How can a protein grip a surface where greasy side chains lie right beside charged ones? The site considered here, on a response regulator from Hyalangium, mixes leucines and other nonpolar residues with glutamates across helices and adjoining loops. Covering the first kind releases water, while covering the second takes water away from charges that then need partners. The binder is a nanobody, numbered sequentially along its chain. All structures and binding effects described here are computer predictions, with nothing measured.

The target, possibly a single domain of the protein: MSGMSRTVLILEDDADIRAALSALLDDAGMTVAAAAHGLAGLELLERIDTPCLIFLDWLMPVMSGREFLECLRASPRTCTVPVVVMTAGESEPPPGIAAFLRKPFGISQVHELLARYCDRGHGESPWTDA

The starting nanobody: QVQLQESGGGLVQPGGSLRLSCAASGSVSIGDWAGWYRQVPGKERELVATISREGSTYFADSARGRFTISRGNAKNTVYLQMNNLKPEDTAVYYCWSFTPLGGLRFTWGQGTQVTVSS

Predicted complex (target, then binder):
């Protein structure tokens, strides 16, 4: 299904944050897929359209944000998908991401990211495969 | 495509042990990530354990301290050693394997029954 690049994937361990961000994105007109950890996120990716944007909690059980990002970048289908890393801590941003958001973050930050990456379709990420 | 074959399931008394094996067949190896889910009919499946190619592991709270997971690279096999089994461990256990180089694809086994009962 395309339409196509309006799918957003959320990986967030905290159920309250995951639900709130899902609701915000759904209200913005996105098709939302959400999971509590990286492995579940990979299972979703097998079944959904390629996301226009992924919100990725950096510290998660089962499969960390770093491990998930490595899997994304290893696959031709997802290697250019823009990723927003979310963290509560003082971690430095990893290379090759669209944005780095410290929790708590505002609605306007989310809307800006959607406008940048989900209004132009797939493959318009600054992370395009070189 | 990787085909996965589980073995080692069966009936065991509480406190007993079982070793599950998951062998990949064909020309490909167990992928970058592998592990075990279990499912009781009518309930959601539960992730039991994972192992990466580098040997990093994860265990569900219900399994931690009682189960271990390992990879036999020469045999293209993943093992789940289950000790001190309890009736709540009764389920169908499914092996899985994942590699990002195939379009983020999961391969699943057909499942092996574990029954813990007096």
């Amino acid at each position: 299904m395309s339409g196509m690049s309006r799918t957003v994937l959320i990986l967030e361990d905290d159920a309250d944050i995951r639900a709130a961000l899902s609701a915000l994105l759904d209200d913005a007109g996105m098709t939302v897929a959400a999971a509590a950890h990286g492995l579940a996120g990979l299972e979703l990716l097998e079944r959904i359209d390629t996301p226009c944007l992924i919100f990725l909690d950096w510290l998660m059980p089962v499969m960390s944000g770093r491990e998930f990002l490595e899997c994304l970048r290893a696959s031709p289908r997802t290697c250019t998908v823009p990723v927003v890393v979310m963290t509560a801590g003082e971690s430095e941003p990893p290379p090759g991401i669209a944005a780095f958001l410290r929790k708590p973050f505002g609605i306007s930050q989310v809307h800006e990211l959607l406008a940048r990456y989900c209004d132009r379709g797939h493959g318009e990420s600054p992370w395009t495969d070189a | 495509q990787v085909q996965l074959q589980e073995s080692g399931g069966g009936l065991v008394q509480p406190g007993g042990s079982l070793r599950l094996s998951c062998a990949a067949s064909g020309s490909v190896s167990i992928g970058d990530w592998a592990g075990w889910y279990r499912q009781v009919p009518g309930k959601e499946r539960e992730l039991v354990a994972t192992i990466s190619r580098e040997g990093s592991t994860y265990f569900a709270d219900s399994a931690r301290g009682r189960f271990t997971i390992s990879r036999g690279n020469a045999k293209n096999t993943v093992y789940l050693q289950m000790n001190n089994l309890k009736p709540e461990d009764t389920a169908v256990y499914y092996c899985w394997s994942f590699t990002p180089l195939g379009g983020l694809r999961f391969t699943w086994g057909q499942g092996t029954q574990v029954t813990v009962s007096s």

Each variant is compared with the parent, meaning the best design so far. Replacements are always in the binder.

What happens with valine in place of both Tyr58 in CDR2 and Leu104 in CDR3? Predicted affinity falls sharply. In the parent, Tyr58 rests against the target's Val62, and Leu104 against its Leu45, Ser75 and Thr78. Valine is shorter than either and may fail to reach these surfaces, but the variant yields no reliable bound structure, and the two replacements cannot be judged separately.

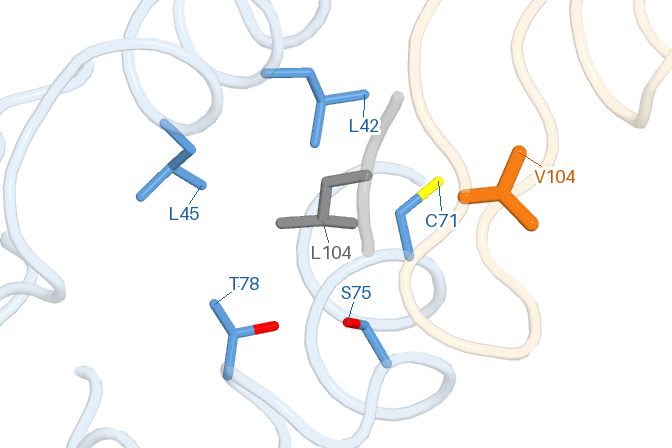
Valine in place of Leu104, overlaid on the parent's pose near target Leu45, Ser75 and Thr78, with the old side chain gray, the new one orange and target residues blue. Throughout, dashed lines are the polar contacts of just the one model drawn; some don't hold up in repeat predictions, and the text doesn't count them.

How does threonine in place of Pro100, in CDR3, fare? It is predicted to be deleterious. Threonine lies against the target's Cys71 and Ala74 just as proline does, so the contacts do not explain the loss. Proline's ring restricts the backbone, and it may be holding the loop in a useful shape.

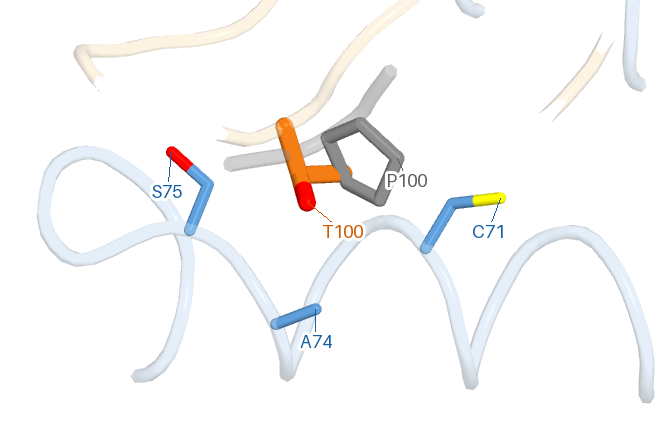
Threonine in place of Pro100, beside target Cys71, Ala74 and Ser75.

What about tyrosine in place of Asp32 in CDR1, together with isoleucine in place of Leu104? This variant is expected to be a stronger binder, and it becomes the parent. Asp32 has no steady contact, whereas Tyr32 grazes the target's Ala74. Ile104 keeps target Leu45 and Ser75, gives up Thr78, and reaches Leu42 and Glu46. The differently branched side chain may fit the leucine patch better, and removing an acid near an acidic site may help too. Neither replacement can claim the gain alone.

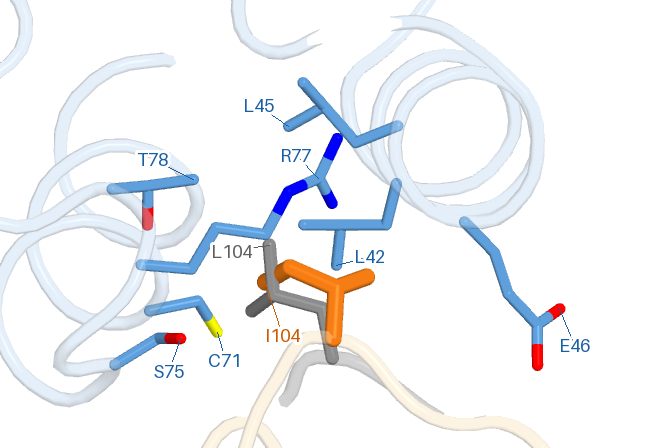
Isoleucine in place of Leu104, among target Leu42, Leu45, Glu46, Ser75 and Thr78.

What follows from leucine in place of Trp33, in CDR1? Predicted affinity falls. The broad indole ring lies against the target's Met63 and Glu67, while leucine only brushes its Leu39 and Met63. Being hydrophobic is apparently not enough here, since the smaller side chain leaves that surface poorly covered.

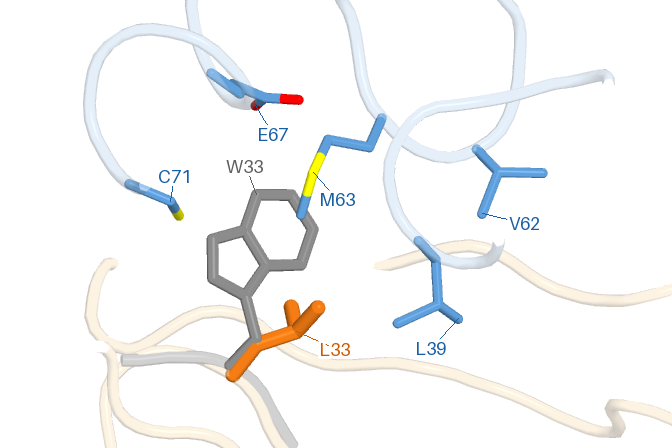
Leucine in place of Trp33, near target Leu39, Met63 and Glu67.

How does the parent respond to arginine in place of Tyr58? The replacement is predicted to be deleterious. Arginine keeps the packing on target Val62, adds a hydrogen bond to that residue's backbone and forms a salt bridge with target Glu67. Elsewhere, the binder's framework Tyr37 loses its hydrogen bond to target Glu43. The new polar contacts may not repay that loss and the cost of stripping water from the charges.

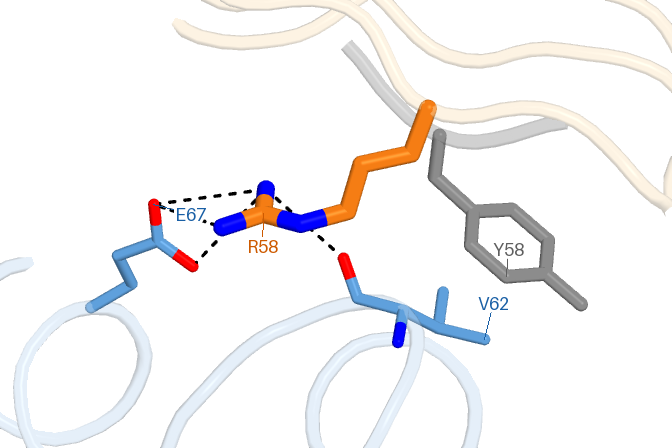
Arginine in place of Tyr58, with target Val62 and Glu67.

What is the effect of aspartate in place of Gly31, in CDR1? It is predicted to be beneficial, and Asp31 is carried into the new parent. Neither residue makes steady contact with the target, so the interface offers no direct explanation. Aspartate allows fewer backbone conformations than glycine and might steady the loop.

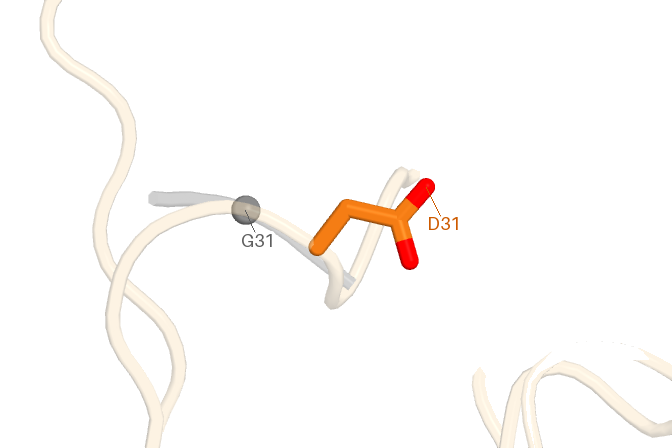
Aspartate in place of Gly31, with no target residue close enough to be drawn.

Next door, what does arginine in place of Tyr32 do? The variant is expected to be a much weaker binder. Tyr32 now lightly touches the target's Glu70, Cys71 and Ala74. Arginine retains only the touch on Ala74 and forms no salt bridge with Glu70, while the binder's Pro100 loses a backbone hydrogen bond to target Ser75 that it makes in this parent. The aromatic ring may help position CDR3, which would make it worth more than its light contacts suggest.

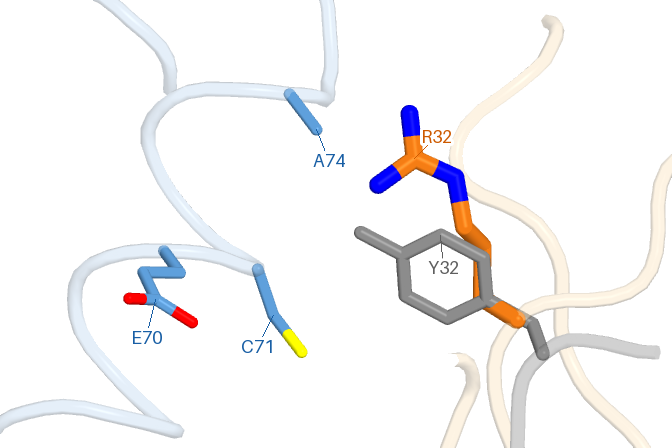
Arginine in place of Tyr32, near target Glu70, Cys71 and Ala74.

What comes of alanine in place of Thr50 in CDR2, combined with arginine in place of Ile104? Predicted affinity drops steeply. Alanine gives up threonine's faint contact with target Leu39 and Val62. Arg104 merely grazes target Glu46, abandoning the surface of Leu42, Leu45 and Ser75 that isoleucine covers.

The rest of the interface shifts as well. The binder's Trp33 gains target Val62 and a hydrogen bond to Glu67, and its Arg105 bonds to the backbone of Cys71. However, binder Tyr37, Leu47 and Pro100 lose their holds on target Glu43, Leu39 and Ala74, respectively. A charge placed at a nonpolar patch is a plausible cause, though alanine may contribute.

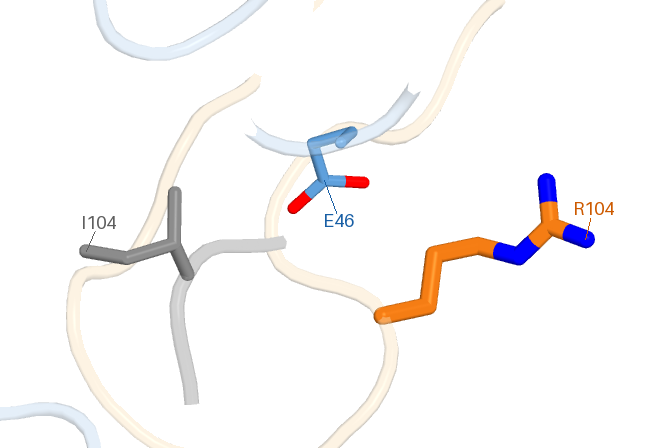
Arginine in place of Ile104, near target Glu46, with the parent overlaid on the new pose.

How does tyrosine in place of Pro100 turn out? It is predicted to be strongly deleterious. Proline sits against target Cys71, Ala74 and Ser75, with its backbone hydrogen-bonded to Ser75, and the variant gives no dependable pose to compare. Tyrosine removes the backbone restraint, as threonine does, and may also be too bulky for so close an approach.

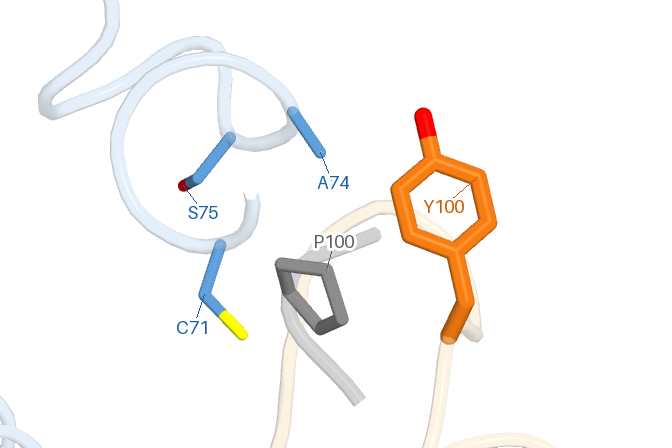
Tyrosine in place of Pro100, overlaid on the parent's pose beside target Cys71, Ala74 and Ser75.

What results from glycine in place of Tyr32, proline in place of Trp33 and leucine in place of Ile104? A much weaker binder is expected. Gly32 makes no steady contact. Pro33 meets target Met63 and Cys71 but not Glu67, and Leu104 returns to Leu45, Ser75 and Thr78, leaving Leu42 and Glu46. The binder's Pro100 also stops packing against target Ser75. Losing both CDR1 aromatic rings is probably costly, but the blame cannot be divided.

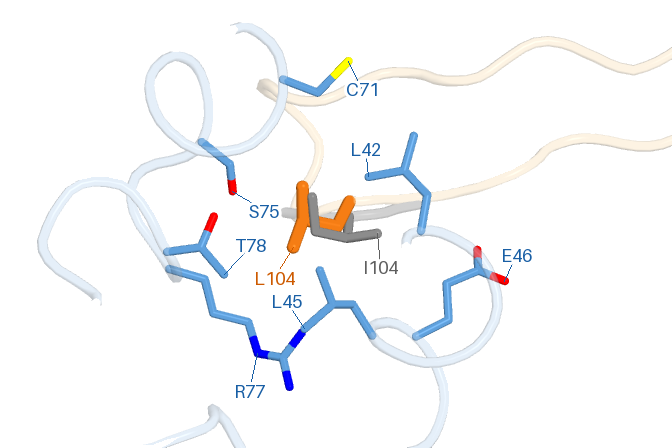
Leucine in place of Ile104, among target Leu42, Leu45, Glu46, Ser75 and Thr78.

Within CDR3, what happens with tryptophan in place of Ile104, serine in place of Arg105 and arginine in place of Phe106? Together they are predicted to be highly deleterious. In the parent, Arg105 only skims target Glu46, but Phe106 covers Leu39, Leu42, Glu43 and Glu46 and hydrogen-bonds to Glu46 through its backbone. No credible complex emerges for the variant. Tryptophan may crowd the space that isoleucine fills, and arginine would be a poor cover for leucines despite the nearby acids.

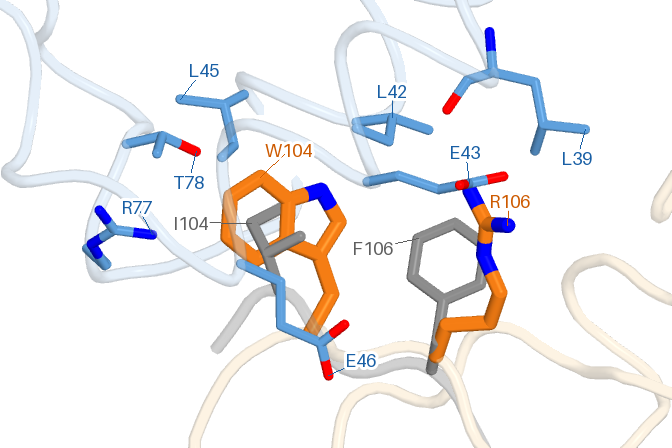
Tryptophan in place of Ile104 and arginine in place of Phe106, overlaid on the parent's pose near target Leu39, Leu42, Glu43, Leu45 and Glu46.

What does threonine in place of Pro100 do in the present parent? Predicted affinity falls again, this time by a large margin. Threonine preserves the packing on target Cys71, Ala74 and Ser75 but loses the backbone hydrogen bond to Ser75. The binder's Phe98 picks up target Leu39 and Met63, while its Ile104 leaves Glu46. These shifts fit the idea that proline sets the shape of the loop.

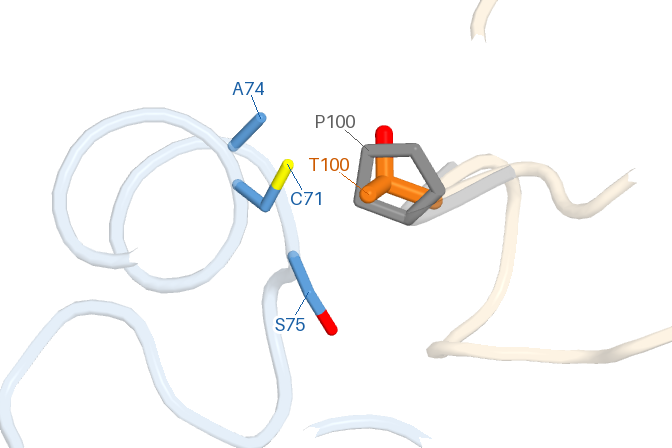
Threonine in place of Pro100, with target Cys71, Ala74 and Ser75.

What about proline in place of Trp33 and, in CDR3, serine in place of Phe98 and leucine in place of Phe106? The result is expected to be a far weaker binder. Phe98 normally lies against target Leu42 and Cys71, between the patches covered by the other two rings. All three replacements are smaller, so much nonpolar contact is presumably lost, although no trustworthy pose is available to show it.

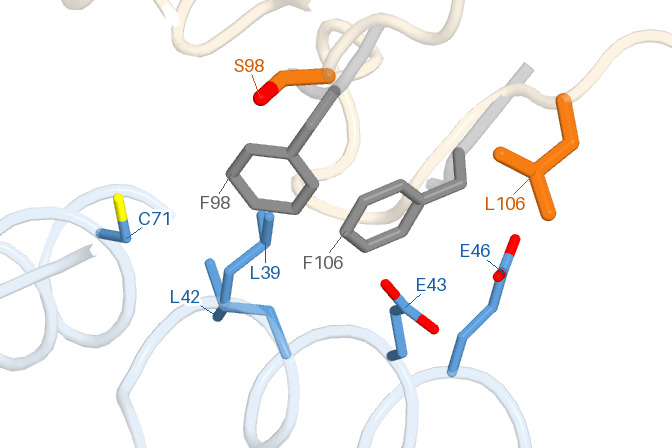
Serine in place of Phe98 and leucine in place of Phe106, overlaid on the parent's pose near target Leu39, Leu42, Glu43, Glu46 and Cys71.

How does a variant fare with lysine in place of Arg53 in CDR2, plus methionine in place of Phe98 and tyrosine in place of Leu101 in CDR3? Predicted affinity rises, and all three replacements pass into the parent. Position 53 has no steady contact either way. Met98 keeps target Leu42 but releases Cys71, against which the binder's Tyr32 now packs. Tyr101 brushes target Pro76 as well as the Ala74 that leucine touches. The binder's Ile104 trades its packing on Glu46 for a backbone hydrogen bond to Ser75. Flexible methionine may let its neighbors settle, but the gain belongs to the set.

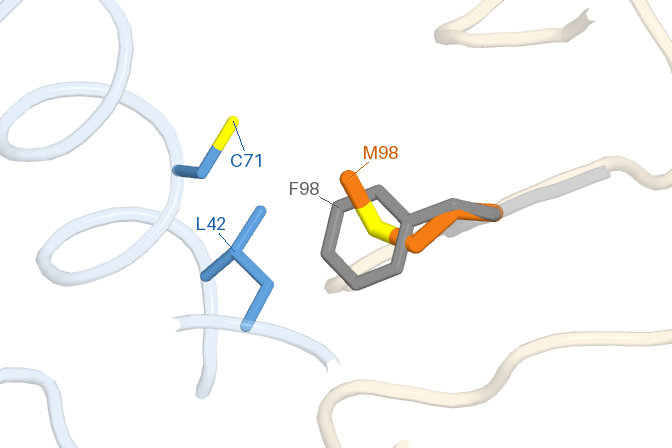
Methionine in place of Phe98, with target Leu42 and Cys71.

What is the outcome with lysine in place of Thr50 and serine in place of Arg105? The pair is predicted to be strongly deleterious. Where threonine just touches target Leu39 and Val62, lysine packs against Val62, hydrogen-bonds to its backbone and forms a salt bridge with Glu67. Ser105 skims target Glu46 as arginine does. The contacts look richer and do not explain the loss. Partly burying lysine's charge could be expensive, as could removing arginine's.

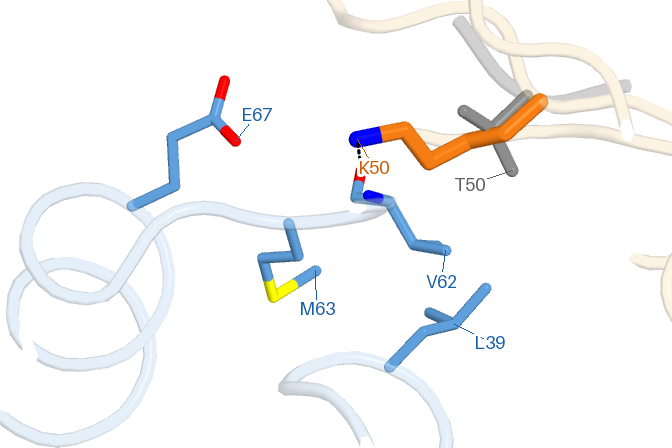
Lysine in place of Thr50, near target Leu39, Val62, Met63 and Glu67.

What if lysine in place of Thr50 comes with threonine in place of Ser29, in CDR1? Predicted affinity falls a long way. Position 29 has no steady contact before or after, and Lys50 again bonds to target Glu67 and the Val62 backbone. The binder's Tyr37 gains target Leu39, and its Met98 and Pro100 gain Cys71, but Met98 leaves Leu42 and Ile104 loses its hydrogen bond to Ser75. Suspicion falls on the lysine, which may displace the binder, though it is not tested alone.

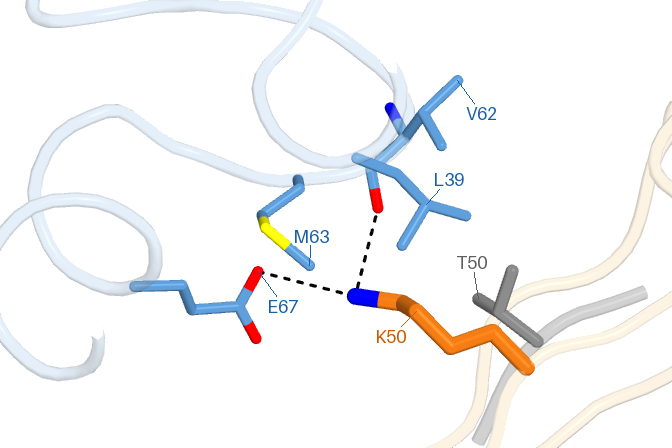
Lysine in place of Thr50, from the variant with Thr29, near target Val62 and Glu67.

And with leucine in place of Trp33 alongside lysine in place of Thr50? This variant is expected to be a much weaker binder, so the parent stands. Leu33 keeps target Met63 but loses Glu67. Lys50 takes up Glu67 in a salt bridge, bonds to the Val62 backbone and packs against Val62 and Met63. Meanwhile, the binder's framework Arg45 loses its salt bridge to target Glu43, and its Met98 leaves Leu42. Lysine apparently cannot make up for the missing indole, and may add a penalty of its own.

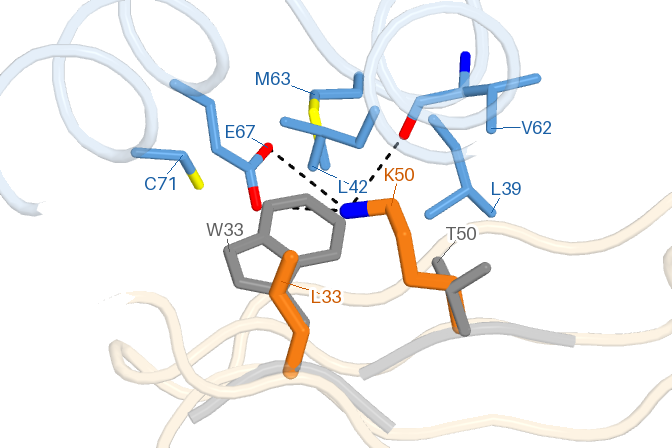
Leucine in place of Trp33 and lysine in place of Thr50, near target Leu39, Val62, Met63 and Glu67.

The best design overall therefore carries Asp31, Tyr32, Lys53, Met98, Tyr101 and Ile104. It is expected to be a much stronger binder than the starting nanobody, and its interface is modelled with confidence.

Its sequence: QVQLQESGGGLVQPGGSLRLSCAASGSVSIDYWAGWYRQVPGKERELVATISKEGSTYFADSARGRFTISRGNAKNTVYLQMNNLKPEDTAVYYCWSMTPYGGIRFTWGQGTQVTVSS

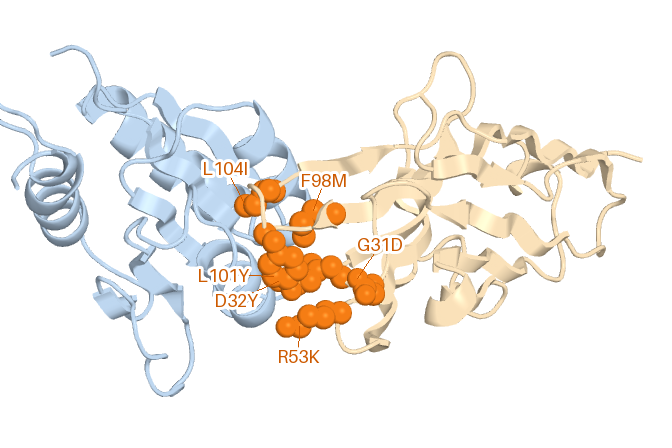
The final complex, with the target pale blue, the binder pale orange and side chains that differ from the start shown as orange spheres.

What, then, does this target want from a binder? The predictions favor nonpolar cover for its Leu39, Leu42 and Leu45, supplied by the binder's Leu47, Trp96, Met98, Ile104 and Phe106. Position 104 appears suited to a medium-sized aliphatic side chain, and position 98 accepts methionine or phenylalanine. Aromatic rings are favored at binder positions 32, 33 and 58, against target Cys71, Met63 and Val62, respectively. Proline is preferred at 100, in a loop whose backbone hydrogen-bonds to target Ser75 and Glu46. Binder Arg45 pairs with target Glu43, while binder Glu54 remains near the like charge of target Glu70, with no replacement tested.

The predictions argue against shrinking Trp33, replacing Pro100 or removing several aromatic rings at once. They also disfavor simply answering the target's glutamates with positive charge. Every variant with a new arginine or lysine at binder position 32, 50, 58, 104 or 106 is predicted to bind more weakly, even when it gains a salt bridge.